The target was a C40 family peptidase from Arthrobacter sp. UM1, possibly a single domain of it.

Target sequence: TKGGMDCSGFTRWVYSKAYGRDVLGATTAAQQSRSGKLTSAPQAGDLVLYSKGSAGTAYHVAIYLGNGRIAHEPKPGMRMTYGTLPSPKYSTAHVYYVHVQ

Starting antibody Fv, with its heavy chain (HC) and light chain (LC) each numbered sequentially: VH: EVQLQQSGPELVKPGASVKMSCKASGYSSTNYFINWVKQSHGKSLEWIGRIFQKFDLVFYNQKFKGKATLTVDKSSRTAHMELRSLTSADSALYFCVRDSNEDPGALAYWGQGTTVTVSS VL: DILLTQSPAILSVSPGERVSFSCRASQSVGKYLHWYQQRTNGSPRLVIKYASTLQSGIPSRFSGSGSGTDFTLSINSVESEDIADYYCQQHYGQTATFGGGTKLEIK

Predicted complex (target, then binder):
């Protein structure tokens, strides 16, 4: 919503600060799944995508912090929170990792 | 009005480690990256990496992975850089640096630098 | 792996002359190139951001131009306080890089 960032707004904002430009550009988790290369070996900074299907249909996105930790804003109006991998809140999702180039 | 105050000079022996600090003031938010830059005797500048002050998200120059470790102390608004396994090649002036929120990527605020001298 | 090449290594000019600093990138960085001044014993100081935008507090005799791979910093009428090393820096991807610098001397 206009009053706060959602999951993809948070990742977009963090990456714009990290790159000095709006490198993700995309407004949805699904669109952000195309921002780099899928990897099975995530590194800190990579996007974590949650989907009931393929990465391209992801409904949630987080930033991997390493050591099984993530950062995200799960819903508009919520503050950034930490989470874990595995993610109990998203336990029925397939998890994909994208390395932004 | 942002100010970055770095810790004082270090004289250390080869093989040792050193940890330096960078404390930010004059800004109410932790929503920024602190960058670290090495300046060698030949005046060359090398970007080491950046760390998000609010949480431990770090991006490293690949050249410095394994040499430098960036951390933050969220409660004190202090970023740290540790250099390990020091050699004479690590003798340099090290800056902490950040951008303004309005101009990401343009490094507007520089600390005064921390000199590291590795005795040989 | 974006390399920035600055030329020449040293510029020697008389006070009041116009001077230009060159920075070439090994691949396009769009407008995401910034220029810094570093006086002896000082920290670098941002002069030009995003190729051509003058940083607040920097004298209007400084200007920048270019995009993509070729960039220029200019000083219209050099003053003695402009004696410094000048660096370009890009932040287009995850890794920022700096040019090797150009030293400005006054004859």
């Amino acid at each position: 919503t206009k009053g706060g960032m959602d999951c993809s707004g948070f990742t977009r904002w963090v990456y714009s600060k990290a790159y000095g430009r709006d490198v993700l550009g995309a407004t949805t988790a699904a669109q952000q799944s195309r921002s780099g290369k899928l990897t099975s070996a995530p590194q800190a900074g990579d996007l974590v995508l949650y989907s009931k299907g393929s990465a391209g249909t992801a409904y949630h996105v987080a930033i991997y912090l390493g050591n099984g930790r993530i950062a995200h804003e799960p819903k508009p109006g919520m503050r950034m929170t930490y989470g874990t991998l595995p993610s109990p809140k998203y336990s029925t999702a397939h998890v994909y990792y994208v390395h932004v180039q | 009005e942002v100010q970055l105050q770095q810790s004082g000079p270090e004289l250390v022996k080869p093989g040792a480690s050193v940890k330096m600090s960078c404390k930010a003031s004059g800004y109410s938010s932790t929503n920024y990256f602190i960058n670290w830059v090495k300046q060698s005797h030949g005046k060359s500048l090398e970007w080491i990496g950046r760390i998000f002050q609010k949480f431990d998200l770090v991006f490293y120059n690949q050249k410095f992975k394994g040499k430098a470790t960036l951390t933050v102390d969220k409660s004190s608004r202090t970023a740290h850089m540790e250099l390990r396994s020091l050699t004479s090649a690590d003798s340099a002036l090290y800056f902490c640096v950040r951008d303004s929120n309005e101009d990401p990527g343009a490094l507007a605020y520089w600390g005064q630098g921390t000199t590291v001298t590795v005795s040989s | 792996d974006i390399l920035l090449t600055q030329s020449p290594a040293i510029l020697s000019v008389s006070p009041g002359e116009r001077v230009s600093f060159s920075c070439r990138a090994s691949q396009s960085v769009g407008k995401y190139l910034h220029w810094y001044q570093q006086r002896t014993n000082g920290s670098p100081r941002l002069v030009i951001k995003y190729a051509s935008t003058l940083q607040s507090g920097i004298p209007s005799r400084f200007s920048g131009s270019g995009s993509g791979t070729d960039f220029t910093l200019s000083i219209n009428s050099v003053e003695s306080e402009d004696i410094a090393d000048y660096y370009c820096q890009q932040h287009y991807g995850q890794t920022a890089t700096f040019g090797g610098g150009t030293k400005l001397e006054i004859k």

Every structure and every judgement of binding came from a computed prediction of the interface, not from measurement.

## Candidate 1: LC His91Asn

The replacement LC His91Asn shortened a CDR-L3 residue that lay against target Tyr19 and hydrogen-bonded to the backbone of target Ala18 and Tyr19. With this change, the candidate ranked above the starting design in predicted binding and became the parent sequence. Asparagine kept the backbone bonds but gave up the packing, while other contacts rearranged, including a new hydrogen bond from HC Lys65 to target Gln43. A compact amide may have satisfied the target backbone with less crowding than the ring.

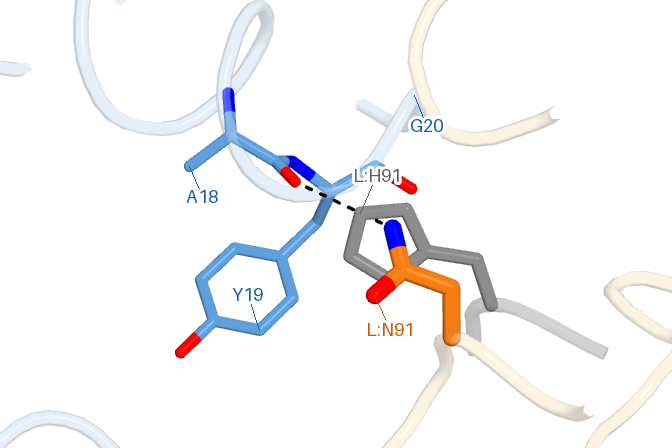
LC His91Asn is shown with the old side chain in gray, the new one in orange, and target Ala18, Tyr19 and Gly20 in blue. The close-ups each come from a single predicted structure, whose polar contacts are dashed; the description keeps to bonds found in a majority of the models.

## Candidate 2: LC Tyr50His

In CDR-L2, LC Tyr50His replaced a ring that only grazed target Gly20. The edited antibody was predicted to bind about as strongly as the parent sequence, which was retained. Histidine made no lasting contact with the target, suggesting that the tyrosine had contributed little.

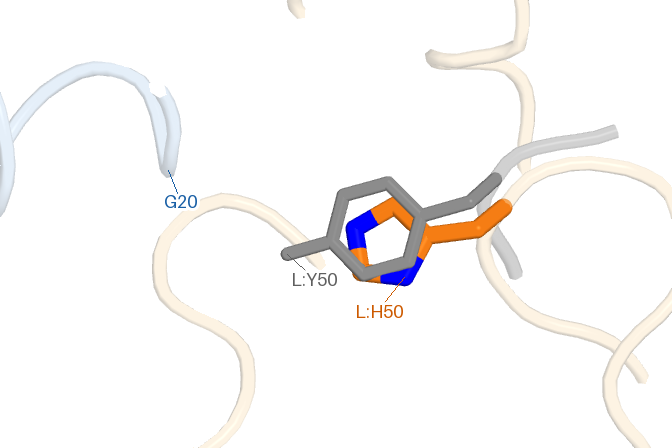
LC Tyr50His is shown near target Gly20.

## Candidate 3: HC Phe55Gly

HC Phe55Gly removed a CDR-H2 side chain nestled among target Phe10, Leu65, Met80 and Tyr82. The modelled association deteriorated greatly, and the replacement was discarded. The antibody shifted on the target, and although the glycine backbone hydrogen-bonded to target Tyr82, HC Phe33 and Phe59 lost contact with target Ala18 and Tyr15, respectively. The ring had probably served as a hydrophobic anchor, for which a backbone bond was a poor substitute.

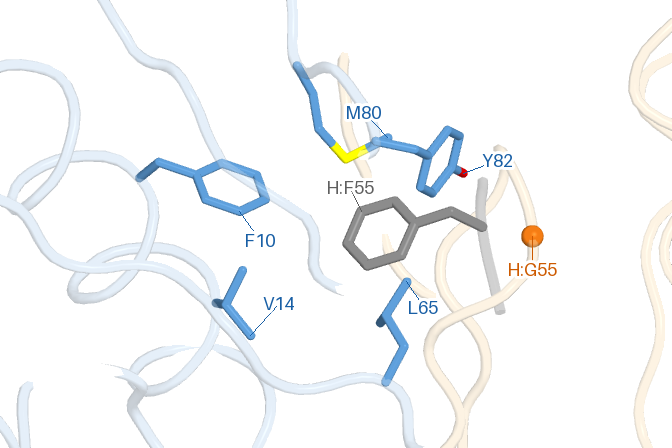
HC Phe55Gly is shown with target Phe10, Val14, Leu65, Met80 and Tyr82.

## Candidate 4: LC Gly93Ile

LC Gly93Ile added a branched side chain at a CDR-L3 position that scarcely reached target Tyr19. Recognition of the target was predicted to improve, and this candidate became the parent sequence. Isoleucine rested against target Gln101, and LC Gln94 regained packing with target Tyr19, although some contacts lapsed, including the bond from LC Asn91 to target Ala18. The gain plausibly came from covering surface that glycine had left exposed, and perhaps from a stiffer loop.

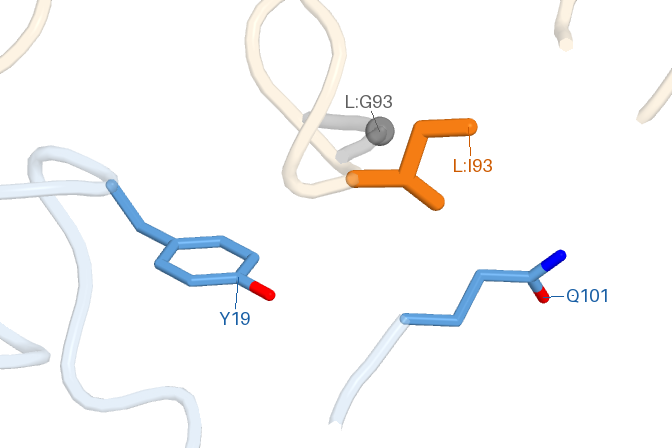
LC Gly93Ile is shown with target Tyr19 and Gln101.

## Candidate 5: LC Tyr92Ala

LC Tyr92Ala truncated a CDR-L3 residue that engaged target Arg21 through packing and a backbone hydrogen bond. In predicted binding, the candidate ranked below the parent sequence and was set aside. Alanine preserved the bond but lost the packing. A broad ring lying along the long arginine side chain therefore appeared to offer something that a methyl group could not.

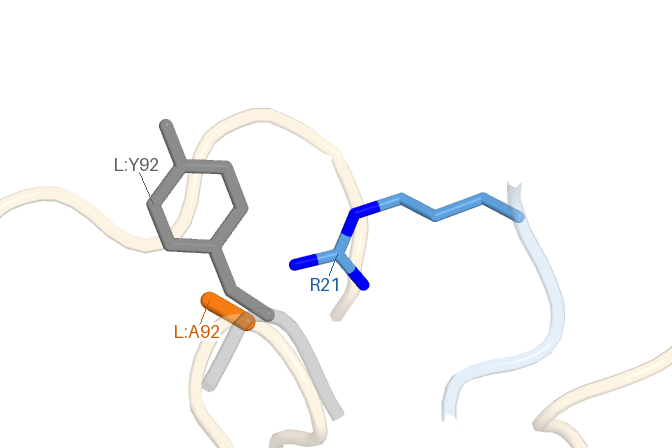
LC Tyr92Ala is shown beside target Arg21.

## Candidate 6: LC Ala96Trp

LC Ala96Trp placed a large aromatic group at a CDR-L3 position with no persistent target contact. So edited, the antibody was expected to bind more strongly, and the replacement joined LC Asn91 and Ile93 in the parent sequence. Tryptophan settled against target Tyr19 while the other contacts stayed as they were. The indole most likely filled space beside the tyrosine that alanine was too short to occupy.

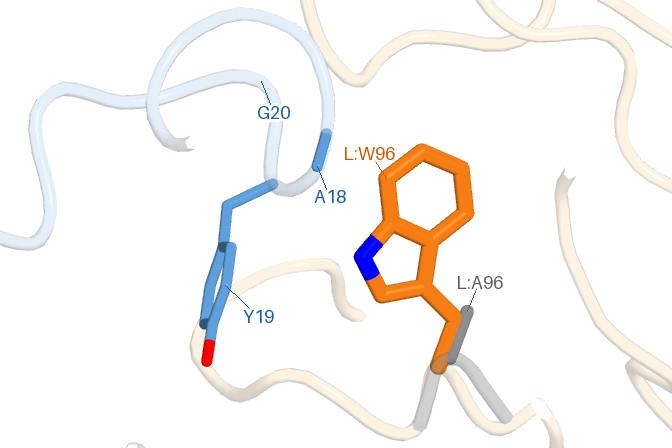
LC Ala96Trp is shown with target Ala18, Tyr19 and Gly20.

## Candidate 7: HC Gly105Ser

In CDR-H3, HC Gly105Ser added a small polar side chain where glycine had brushed target Tyr19 and Gly20. The computed association seemed to deteriorate, so glycine was kept. Serine pressed against target Gly20 and the LC Asn91 backbone bonded to target Arg21, but LC Trp96 lost its contact with target Tyr19 and HC Lys65 its bond to target Gln43. Even this small addition may have disturbed the seating of the target loop between the antibody chains.

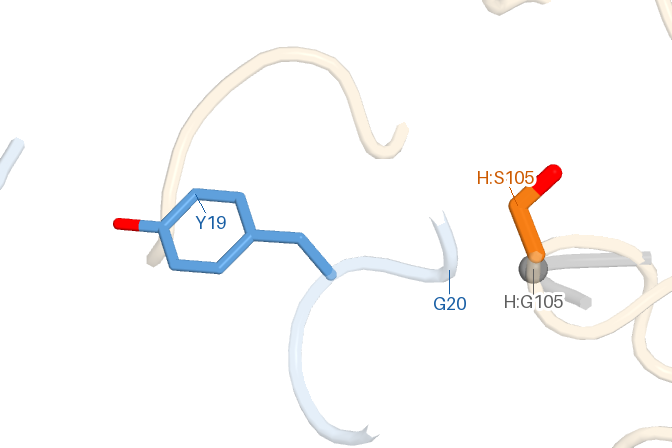
HC Gly105Ser is shown with target Tyr19 and Gly20.

## Candidate 8: LC Tyr32Phe

LC Tyr32Phe removed the hydroxyl from a CDR-L1 ring that leaned on target Arg21. Recognition was predicted to continue essentially unaltered, and the parent sequence stood. Phenylalanine met the arginine as tyrosine had, which implied that the hydroxyl was dispensable.

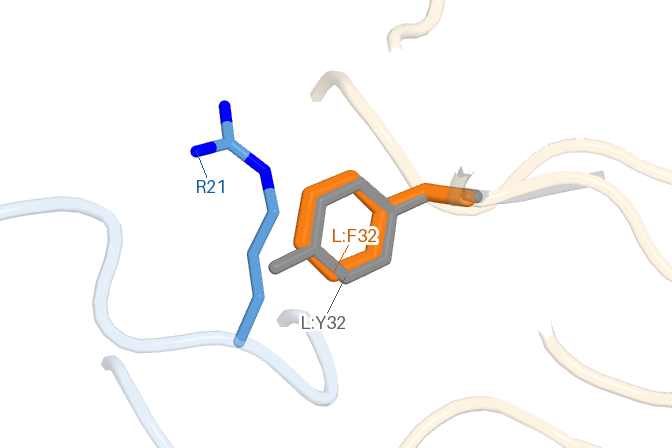
LC Tyr32Phe is shown beside target Arg21.

## Candidate 9: HC Gly105Asp

HC Gly105Asp introduced a negative charge at the glycine that skimmed target Tyr19 and Gly20. The prediction placed this candidate below the parent sequence, and it was not carried forward. Aspartate itself hardly touched target Gly20. Elsewhere, HC Asp99 formed a salt bridge with target Lys17, and LC Tyr50 and Asn91 gained hydrogen bonds to target Gly20 and Arg21, respectively. These gains did not explain the decline. Since serine had also fared worse, the loop may have depended on the small size or backbone freedom of glycine.

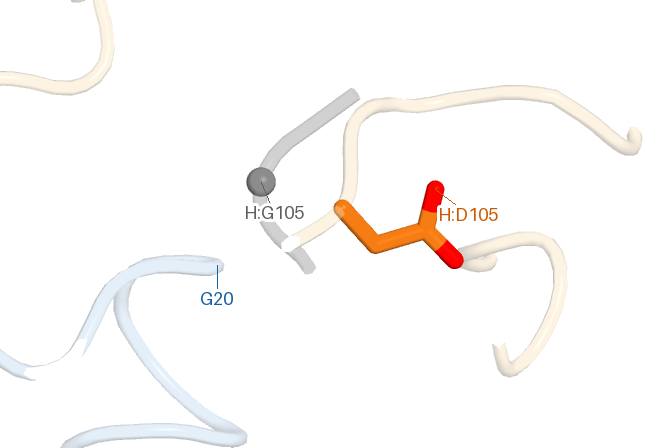
HC Gly105Asp is shown near target Gly20, with the parent antibody superimposed on the new pose.

## Candidate 10: HC Asn101Met

HC Asn101Met put a hydrophobic side chain in place of a CDR-H3 amide that, in the parent sequence, made only glancing contact with target Lys17. The antibody was modelled as binding about as strongly as before, and asparagine was retained. Methionine found no stable partner on the target. Although the asparagine had hydrogen-bonded to that lysine in the starting design, it now appeared peripheral.

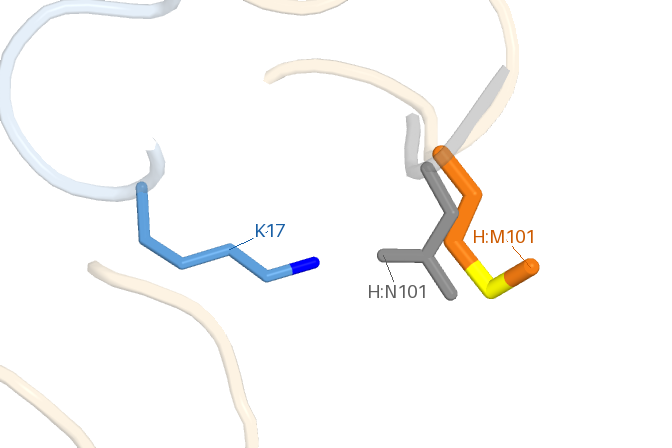
HC Asn101Met is shown near target Lys17.

## Candidate 11: LC Asn91Trp

LC Asn91Trp exchanged the amide bonded to the backbone of target Tyr19 for a bulky indole. Association appeared to weaken in the model, and the parent sequence was kept. Tryptophan spread over target Ala18, Tyr19 and Gly20, and its backbone bonded to target Arg21. However, the original bond disappeared, as did the LC Gln94 hydrogen bond to target Tyr19, the LC Trp96 packing on that residue, and the LC Tyr92 packing on target Arg21. The large ring seemed to gain its contacts at its neighbours' expense.

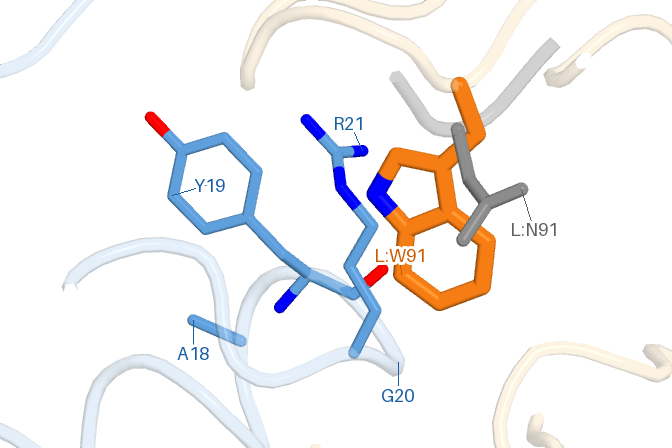
LC Asn91Trp is shown with target Ala18, Tyr19, Gly20 and Arg21.

## Candidate 12: LC Tyr92Trp

LC Tyr92Trp enlarged the residue that lay along target Arg21 and bonded to it through the backbone. Recognition was expected to remain much the same, and tyrosine stayed in the parent sequence. Tryptophan reproduced the packing and the bond. Taken with the alanine result, this suggested that an aromatic face mattered more than the particular ring.

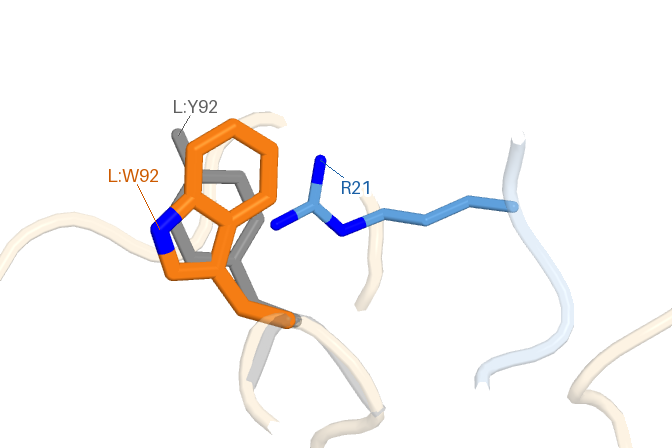
LC Tyr92Trp is shown beside target Arg21.

## Candidate 13: LC Tyr32Arg

LC Tyr32Arg substituted a positively charged side chain for the CDR-L1 ring resting on target Arg21. The candidate ranked alongside the parent sequence in predicted binding and was not adopted. The new arginine still packed against target Arg21 and also hydrogen-bonded to the backbone of target Gly20. Like tyrosine and phenylalanine, its flat guanidinium group could offer a packing surface, and the added bond may have offset any charge repulsion.

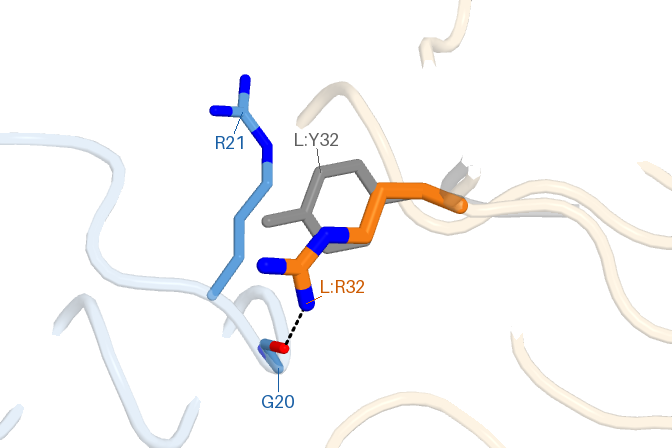
LC Tyr32Arg is shown with target Gly20 and Arg21.

## Candidate 14: LC Gln94Leu

LC Gln94Leu removed the amide of a CDR-L3 residue that packed against target Tyr19 and hydrogen-bonded to it and to the backbone of target Val100. The edited antibody was predicted to bind less strongly, so glutamine was kept. Leucine maintained the packing but could not form the bonds. Polar bridging between these parts of the target probably accounted for the advantage of glutamine.

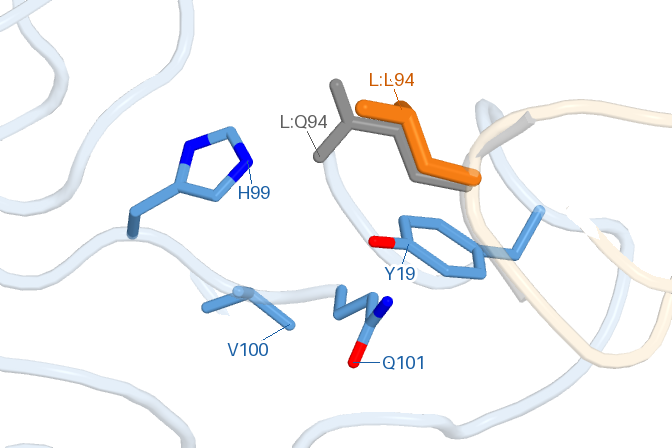
LC Gln94Leu is shown with target Tyr19, His99, Val100 and Gln101.

## Candidate 15: LC Asn91Val

LC Asn91Val placed a small nonpolar residue where asparagine bonded to the backbone of target Tyr19. The predicted association deteriorated, and the replacement was dropped. Valine made only slight contact with that tyrosine, LC Trp96 no longer packed against it, and HC Arg50 lost its bond to the backbone of target Ala18. Together with histidine and tryptophan, valine suggested that this site favored a side chain both compact and able to donate a hydrogen bond.

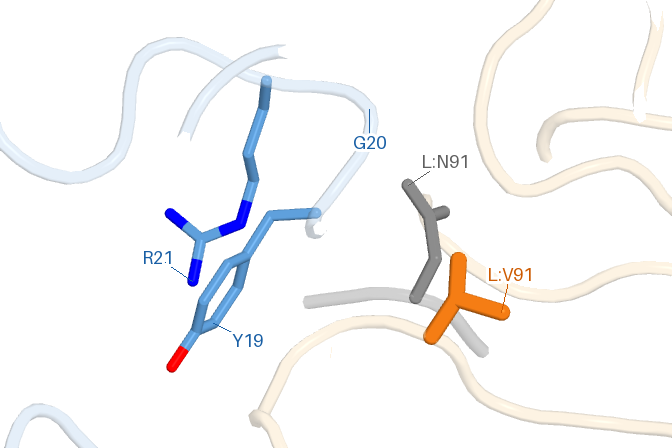
LC Asn91Val is shown with target Tyr19, Gly20 and Arg21.

## Candidate 16: HC Phe33Leu

In CDR-H1, HC Phe33Leu replaced a ring seated on Lys17 and Ala18 of the target helix. Recognition was predicted to deteriorate, and the parent sequence was left unchanged. Leucine touched the same residues, and HC Phe52 gained contacts with target Val14, Lys17 and Ala18. However, HC Asn31 lost its packing on target Trp13, as did HC Phe55 on target Phe10 and Leu65. The original ring may have helped position the heavy chain so that HC Phe55 could seat fully.

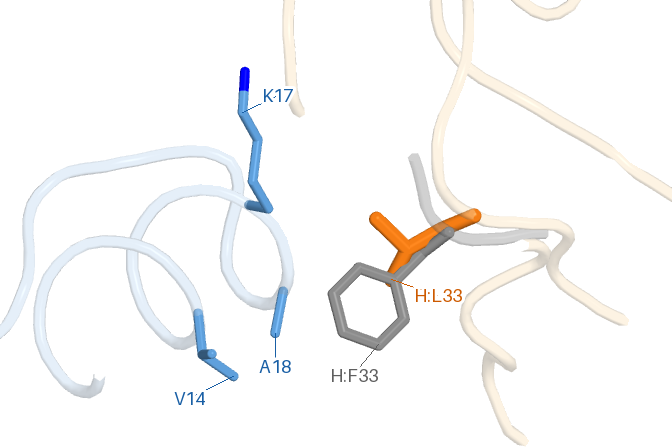
HC Phe33Leu is shown with target Val14, Lys17 and Ala18.

## The resulting design and the target's preferences

The best design overall was candidate 6, which combined LC His91Asn, Gly93Ile and Ala96Trp, all in CDR-L3. It ranked far above the starting design in predicted binding, and its interface was modelled with confidence.

Final sequence: VH: EVQLQQSGPELVKPGASVKMSCKASGYSSTNYFINWVKQSHGKSLEWIGRIFQKFDLVFYNQKFKGKATLTVDKSSRTAHMELRSLTSADSALYFCVRDSNEDPGALAYWGQGTTVTVSS VL: DILLTQSPAILSVSPGERVSFSCRASQSVGKYLHWYQQRTNGSPRLVIKYASTLQSGIPSRFSGSGSGTDFTLSINSVESEDIADYYCQQNYIQTWTFGGGTKLEIK

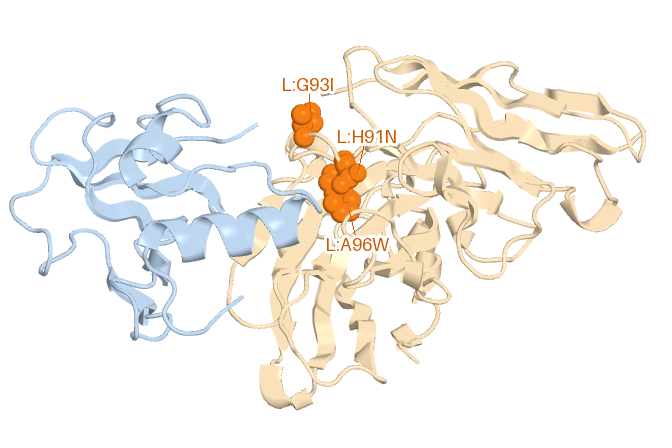
The whole final complex is shown with the target in pale blue, the antibody in pale orange, and the side chains that differ from the start as orange spheres.

On the heavy chain, the predictions favored a large hydrophobic residue, HC Phe55, in the patch formed by target Phe10, Leu65, Ala71, Met80 and Tyr82, and an aromatic ring, HC Phe33, against the target helix. HC Arg50, Phe52, Leu57 and Phe59 also lined the interface, and HC Asp56 formed a salt bridge with target Arg69, but these positions were never varied.

On the light chain, the predictions favored surrounding target Tyr19 with a compact hydrogen-bond donor at LC 91, a bridging amide at LC 94 and a large aromatic group at LC 96. They also favored isoleucine over glycine at LC 93, against target Gln101, and an aromatic face at LC 92, against target Arg21. LC 32, LC 50 and HC 101 tolerated the replacements tried without benefiting from them.

The changes to avoid, according to the predictions, were removing the rings at HC 55, HC 33 or LC 92, adding a side chain at HC 105, and exchanging the amides at LC 91 or LC 94 for hydrophobic groups. Added bulk was favored where it reached unused target surface and disfavored where it appeared to displace the contacts already holding target Tyr19.